User: The target is an SsgA family sporulation/cell division regulator from Thermobifida, or possibly one domain of it: MSGNPVPAAALVAAVPVLAPVGRTERGRVSSATVPPGRALPDKVVVDFGWRSADAHLDLEITVRCWEAEAPPQERWLRAFCTERDIMQRCTVGAADWAAPAPAPDAAWSTRSLTVDGTARPFTVLTTGHSWVAAAVLDADWVVRLFAPAEPTGLTALRRVTDPDDLRPLLGRG

The starting minibinder is: SDLDKKLDVDVFDYDDQIIIRIKYDANLGDDPDEVEKKIIEIIEEGKKEFVKELKKNPELEVKIVKRDVDNILIWIISIKPKQ

Predicted starting complex, target first:
């Protein structure tokens, strides 16, 4: 929405941006939200390429400021899976991207991922088409991960401190 | 109540389009007509900002998808120049 792109240095200073540890591509920032009346973002979405021996996946990581009225409820994770499926089909130009898809079976689990050296419990929702994981980082921040399938071999996330690890938003550079 | 705070709005910049994603928890009970009016305002503002960034005034293609997941309303709006 802004006509001014947010530089990567400002993103990593304002939001605890996370990247997967392992064989991944440089992250591309696809969204950053600056609240009204603020100069700095409180939500960042970064897309990474994740590689394993068997697969290459797009792995989306969102870090956002936690509001008391936006808890990680099952309803919100189901909604997140739905929105991401639609967006993924839209961005690749699928002819039927707006059409409803059948609701796949869903499975809930808990998985520990290390975040910047600290093990944290993630709530995981797996469907036939989506793998979603979410955790509270601290009182102020929530992380959500999305991939079209389980990112095999992912065990850890690290804080991005070098803005050169990120490609900036499109637009004016 | 302050409807702006109840809408979870994200704008995604892609090479060939912008995508606006909006979520609203209908359990909050706001008037559906007021919610829809706000969605339209957000879309119109997004179109204006997109035209500014292009430094042209092309015709725009706007496609809107709405879904309801356990009373969470989701709008995905694609805005791109017509070919």
């Amino acid at each position: 929405m802004s006509g001014n792109p947010v530089p990567a240095a400002a993103l990593v200073a304002a939001v605890p941006v996370l990247a997967p540890v392992g064989r991944t591509e440089r992250g591309r920032v696809s969204s950053a939200t600056v609240p009204p009346g603020r100069a700095l973002p409180d939500k960042v979405v970064v897309d990474f390429g994740w590689r394993s021996a068997d697969a290459h996946l797009d792995l989306e990581i969102t870090v956002r400021c936690w509001e008391a009225e936006a808890p990680p409820q099952e309803r919100w994770l189901r909604a997140f899976c739905t929105e991401r499926d639609i967006m993924q089909r839209c961005t690749v130009g699928a002819a039927d991207w707006a059409a409803p898809a059948p609701a796949p079976d869903a499975a809930w689990s808990t998985r520990s991922l290390t975040v910047d050296g600290t093990a944290r419990p993630f709530t995981v929702l797996t469907t036939g088409h989506s793998w979603v994981a979410a955790a509270v980082l601290d009182a102020d921040w929530v992380v959500r991960l999305f991939a079209p399938a389980e990112p095999t071999g992912l065990t850890a996330l690290r804080r991005v401190t070098d803005p050169d690890d990120l490609r900036p938003l499109l637009g004016r550079g | 109540s302050d409807l702006d705070k109840k809408l979870d709005v994200d704008v995604f910049d892609y090479d060939d389009q912008i995508i606006i994603r909006i979520k609203y928890d209908a359990n909050l009970g706001d008037d559906p007509d007021e919610v829809e009016k706000k969605i339209i305002e957000i879309i119109e503002e997004g179109k204006k900002e997109f035209v500014k960034e292009l430094k042209k005034n092309p015709e725009l293609e706007v496609k809107i998808v709405k879904r309801d997941v356990d009373n969470i309303l989701i709008w995905i709006i694609s805005i791109k120049p017509k070919q």

Where do they meet?

Model: The binder's four strands lie against a helical stretch of the target, from R75 to T91, and the loop around target W97. Target K43 and R64 add positive charges nearby. All structures and outcomes here are computed predictions, with no measurement to confirm them.

User: How does the binder fare with R21Y/I72D?

Model: This candidate is far inferior by the score. In the baseline, binder R21 on strand 2 forms a salt bridge with target E83 and touches M87, while binder I72 on strand 4 rests against target R75, W76 and A79. The candidate has no reliable pose, and the two edits cannot be judged separately here.

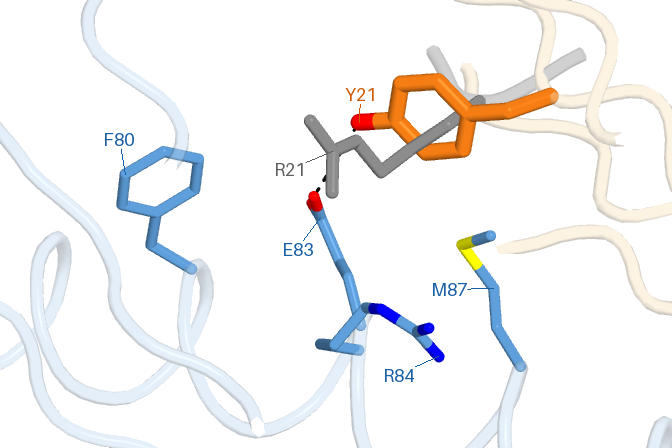
R21Y near target F80, E83, R84 and M87, with the old side chain gray, the new one orange and target residues blue. Dashes in these pictures mark polar contacts in a single prediction; the text counts only contacts that most of the models share.

User: What about Y14A/V69I?

Model: By the score, it is inferior. Shortening the binder's loop residue Y14 removes its contact with target T91. On strand 3, I69 meets target R78, A79 and T82, just as valine does. The missing ring may matter, but so may the bulkier isoleucine.

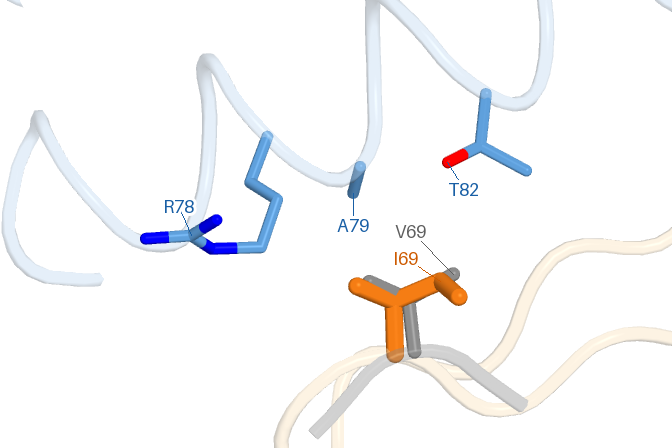
V69I beside target R78, A79 and T82.

User: And R67Y?

Model: It is inferior to the baseline by the score. Binder R67, on strand 3, lies against target T82 and hydrogen-bonds to the backbone of A98 and A99. Tyrosine keeps only the A98 bond and trades T82 for I86. A rigid, neutral ring may suit the loop's backbone oxygens less than a flexible, positive chain does.

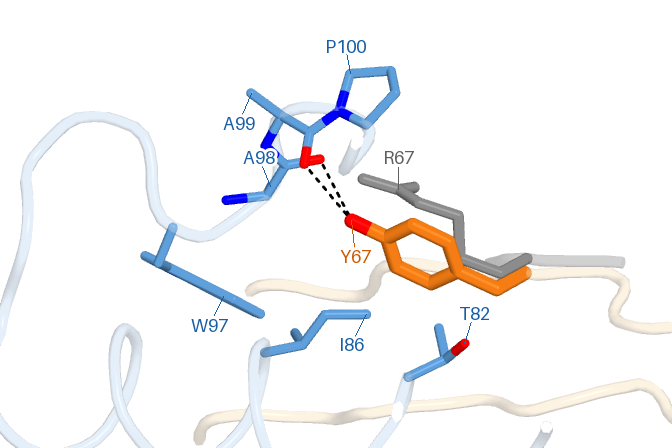
R67Y among target T82, I86, A98 and A99.

User: What does R21W/E45K do?

Model: The score marks it as inferior. Binder W21 still touches target E83 and M87 but cannot form the salt bridge, and binder I19 loses target C90. On helix 2, E45 only grazes target M1, and K45 finds no lasting partner. The large ring may crowd the interface, though neither edit is isolated.

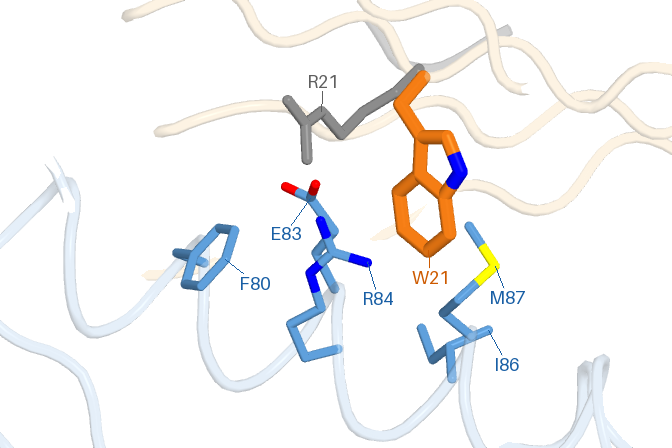
R21W near target F80, E83, R84 and M87.

User: How about E44S?

Model: This one is superior by the score and becomes the baseline. Neither side chain at this helix 2 position holds a contact with the target. Binder D13 gains a backbone hydrogen bond to target R28 and a contact with L169, but how the edit brings that about is unclear.

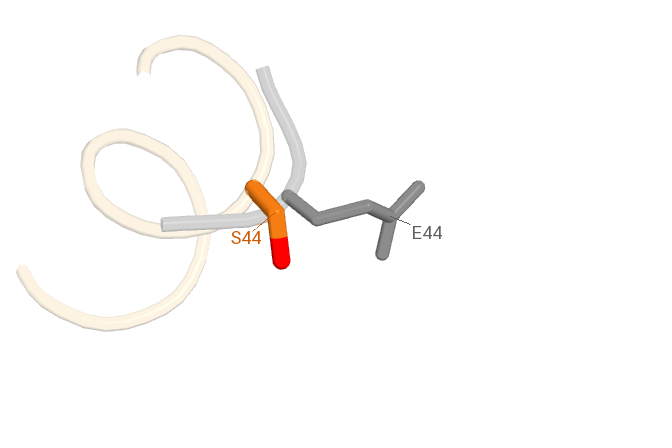
E44S, with no target residue close enough to draw.

User: What happens with R21A?

Model: The candidate is superior by the score, so R21A joins E44S in the baseline. Alanine still touches target E83, but gives up the salt bridge and the M87 contact. It also removes a positive charge from beside target R84, and binder K23 and I74 gain contacts with target A79 and E83, respectively. Less repulsion and less bulk may let the sheet settle against the helix.

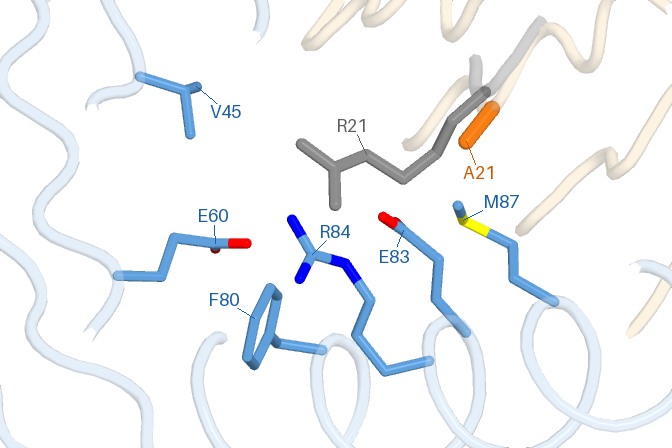
R21A near target F80, E83, R84 and M87.

User: And N27M/R67K?

Model: It is about level by the score, and the baseline stays. In a binder loop, M27 leans on target R75, which asparagine only brushes. Binder K67 keeps the hydrogen bond to target A98, loses the one to A99 and touches I86. Lysine may be a fair substitute, or the edits may offset each other.

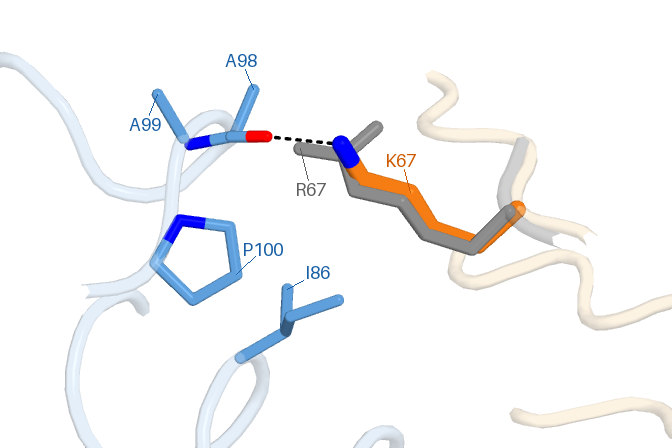
R67K beside target I86, A98, A99 and P100.

User: What comes of D15G/E53M?

Model: By the score it is superior, and both edits are carried forward. The binder's loop residue 15 loses a backbone hydrogen bond to target R172, and residue 53 on helix 2 now hardly reaches that arginine. The pose shifts, bringing binder K23 onto target F80 and binder R67 onto target I86. The new seating may explain the result, but neither edit can take the credit alone.

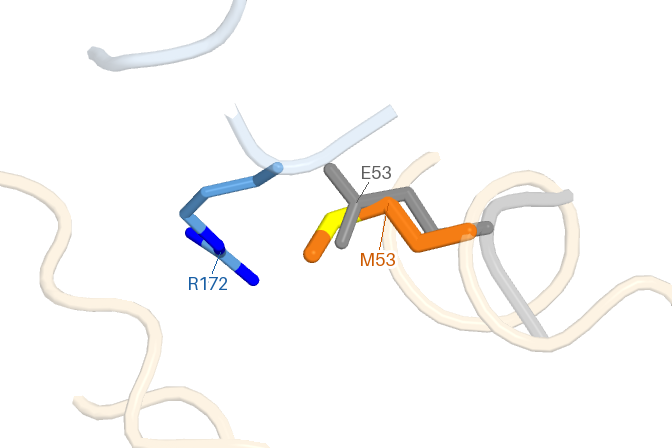
E53M near target R172, with the old binder laid onto the new pose.

User: How does D10W do?

Model: It is inferior by the score. Binder D10, on strand 1, forms a salt bridge with target K43. Tryptophan instead spreads over target S31, K43, V44, V45, T62 and R64. The binder shifts, with its K23 leaving target F80 and E83 and its R67 leaving I86. The new contacts seem a poor trade for the charge pair and the hold on the helix.

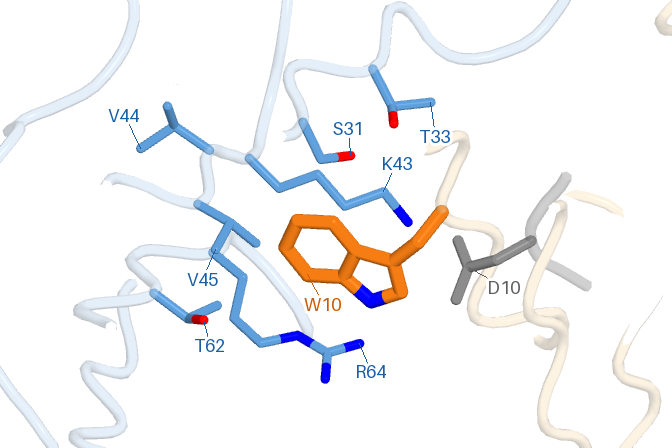
D10W among target S31, K43, V44, V45, T62 and R64.

User: What about I72D alone?

Model: The score puts it as far inferior. Binder I72's contacts with target R75, W76 and A79 give way to no dependable pose at all. Aspartate probably cannot cover this largely nonpolar patch, even with an arginine nearby. This edit could also suffice to explain the R21Y/I72D result.

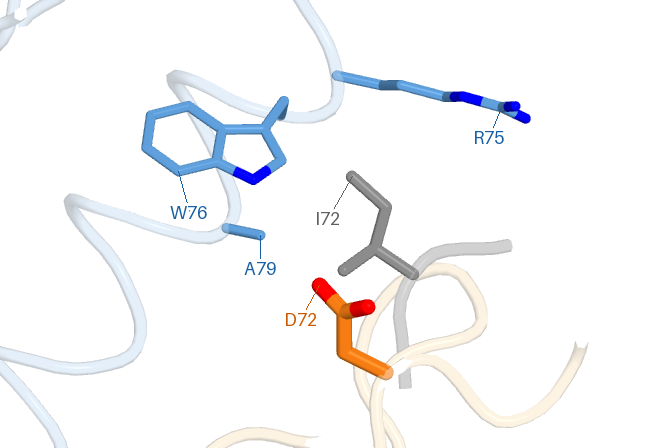
I72D near target R75, W76 and A79.

User: And the opposite charge, I72R?

Model: That is also far inferior by the score. In a shifted pose, binder R72 keeps target W76 and pairs with E83, but loses R75 and A79 and approaches the positive R64. Since both charges fare badly, the patch appears to need a hydrophobic side chain.

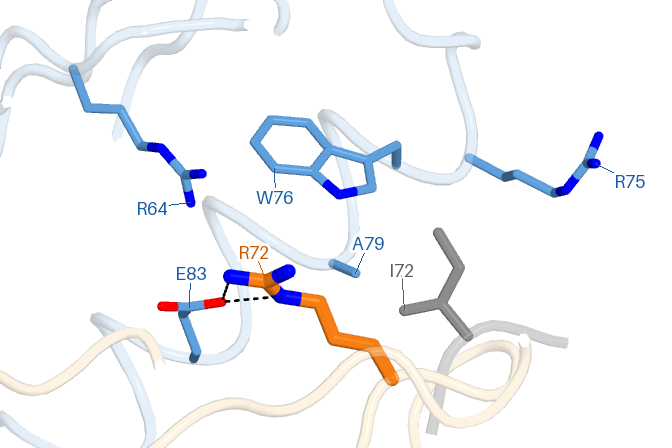
I72R among target R64, R75, W76, A79 and E83.

User: What does I74P do?

Model: By the score, this candidate is far inferior. Binder I74 rests on target A79, T82 and E83, whereas the proline version has no trustworthy pose. Proline lacks the backbone NH used in strand pairing, so it may distort strand 4 as well as remove those contacts.

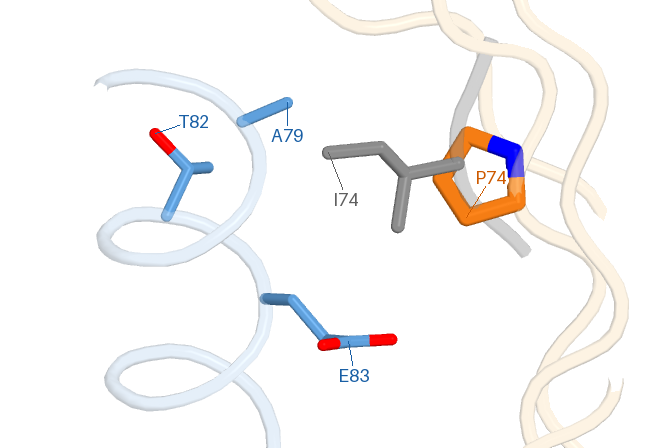
I74P near target A79, T82 and E83, with the variant laid onto the earlier pose.

User: How about D13A?

Model: It is inferior by the score. Binder D13, on strand 1, only skims target R172, and alanine has no stable contact. Binder R67 also leaves target I86, but the contacts offer no clear explanation.

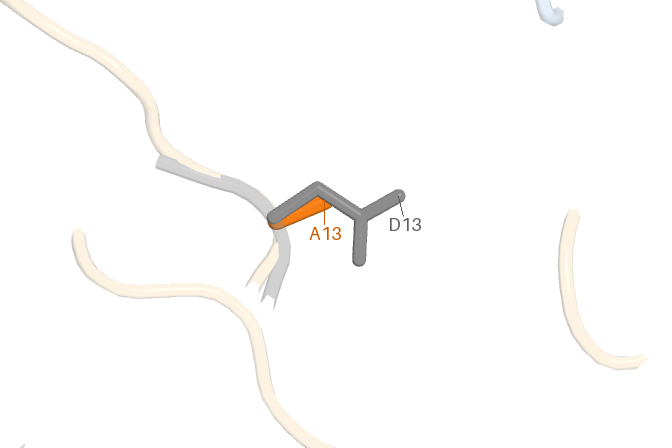
D13A, with the old binder laid onto the new pose and no target residue close enough to draw.

User: And D70Q?

Model: Candidate and baseline are roughly equal by the score, so the edit is not kept. In this binder loop, both residues touch target R75 and make a backbone hydrogen bond to it. That bond needs no particular side chain, which may be why the charge is dispensable.

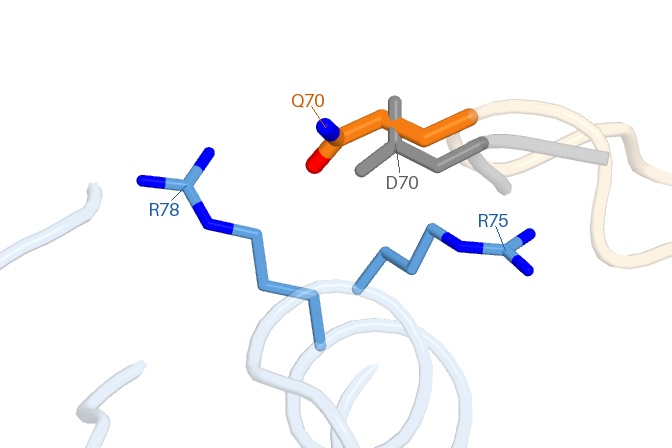
D70Q beside target R75 and R78.

User: What about N71D?

Model: The score rates it inferior. Both versions of this binder loop residue make only glancing contact with target R75, so the added charge gains no salt bridge. Binder K23 also loses target F80. The cause is uncertain, though the loop's shape may change.

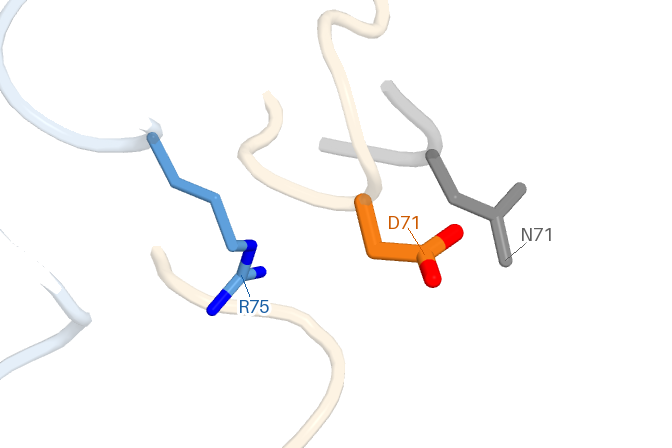
N71D near target R75.

User: Which design comes out best overall?

Model: The baseline carrying D15G/R21A/E44S/E53M is far superior to the start by the score, and its interface is predicted with confidence.

Its sequence is: SDLDKKLDVDVFDYGDQIIIAIKYDANLGDDPDEVEKKIIEIISEGKKEFVKMLKKNPELEVKIVKRDVDNILIWIISIKPKQ

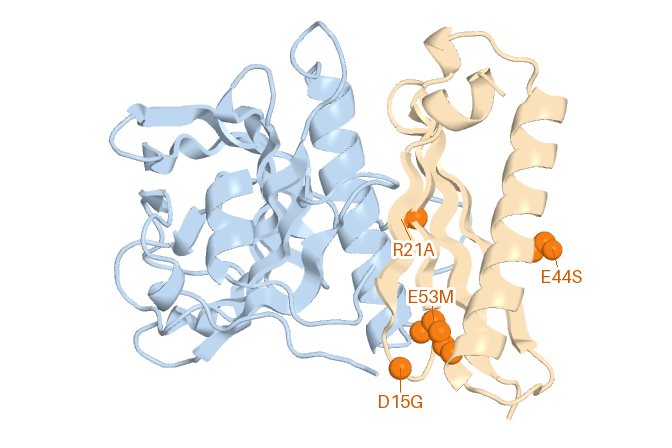
The final complex, with the target pale blue, the binder pale orange and side chains that differ from the start as orange spheres.

User: So what does this target want from a binder?

Model: The predictions favor a hydrophobic sheet face along the target's helix. Binder I72 and I74 cover the area around target A79, supported by binder V69. Binder V65 and I76 meet target I86 and W97, while binder F12, I19 and Y14 reach target M87, C90 and T91. Of these, only 72 and 74 are tested singly.

Around that face, the models pair binder D8, D10, K23 and D25 with target R64, K43, E83 and R75, respectively. They favor a small residue at binder position 21 and a flexible, positive one at 67, and they tolerate glutamine at 70.

They disfavor either charge at binder position 72, proline at 74, tryptophan at 10 and tyrosine at 67. Binder D13 and N71 seem best retained despite their faint contacts, and extra contacts alone do not guarantee stronger predicted binding.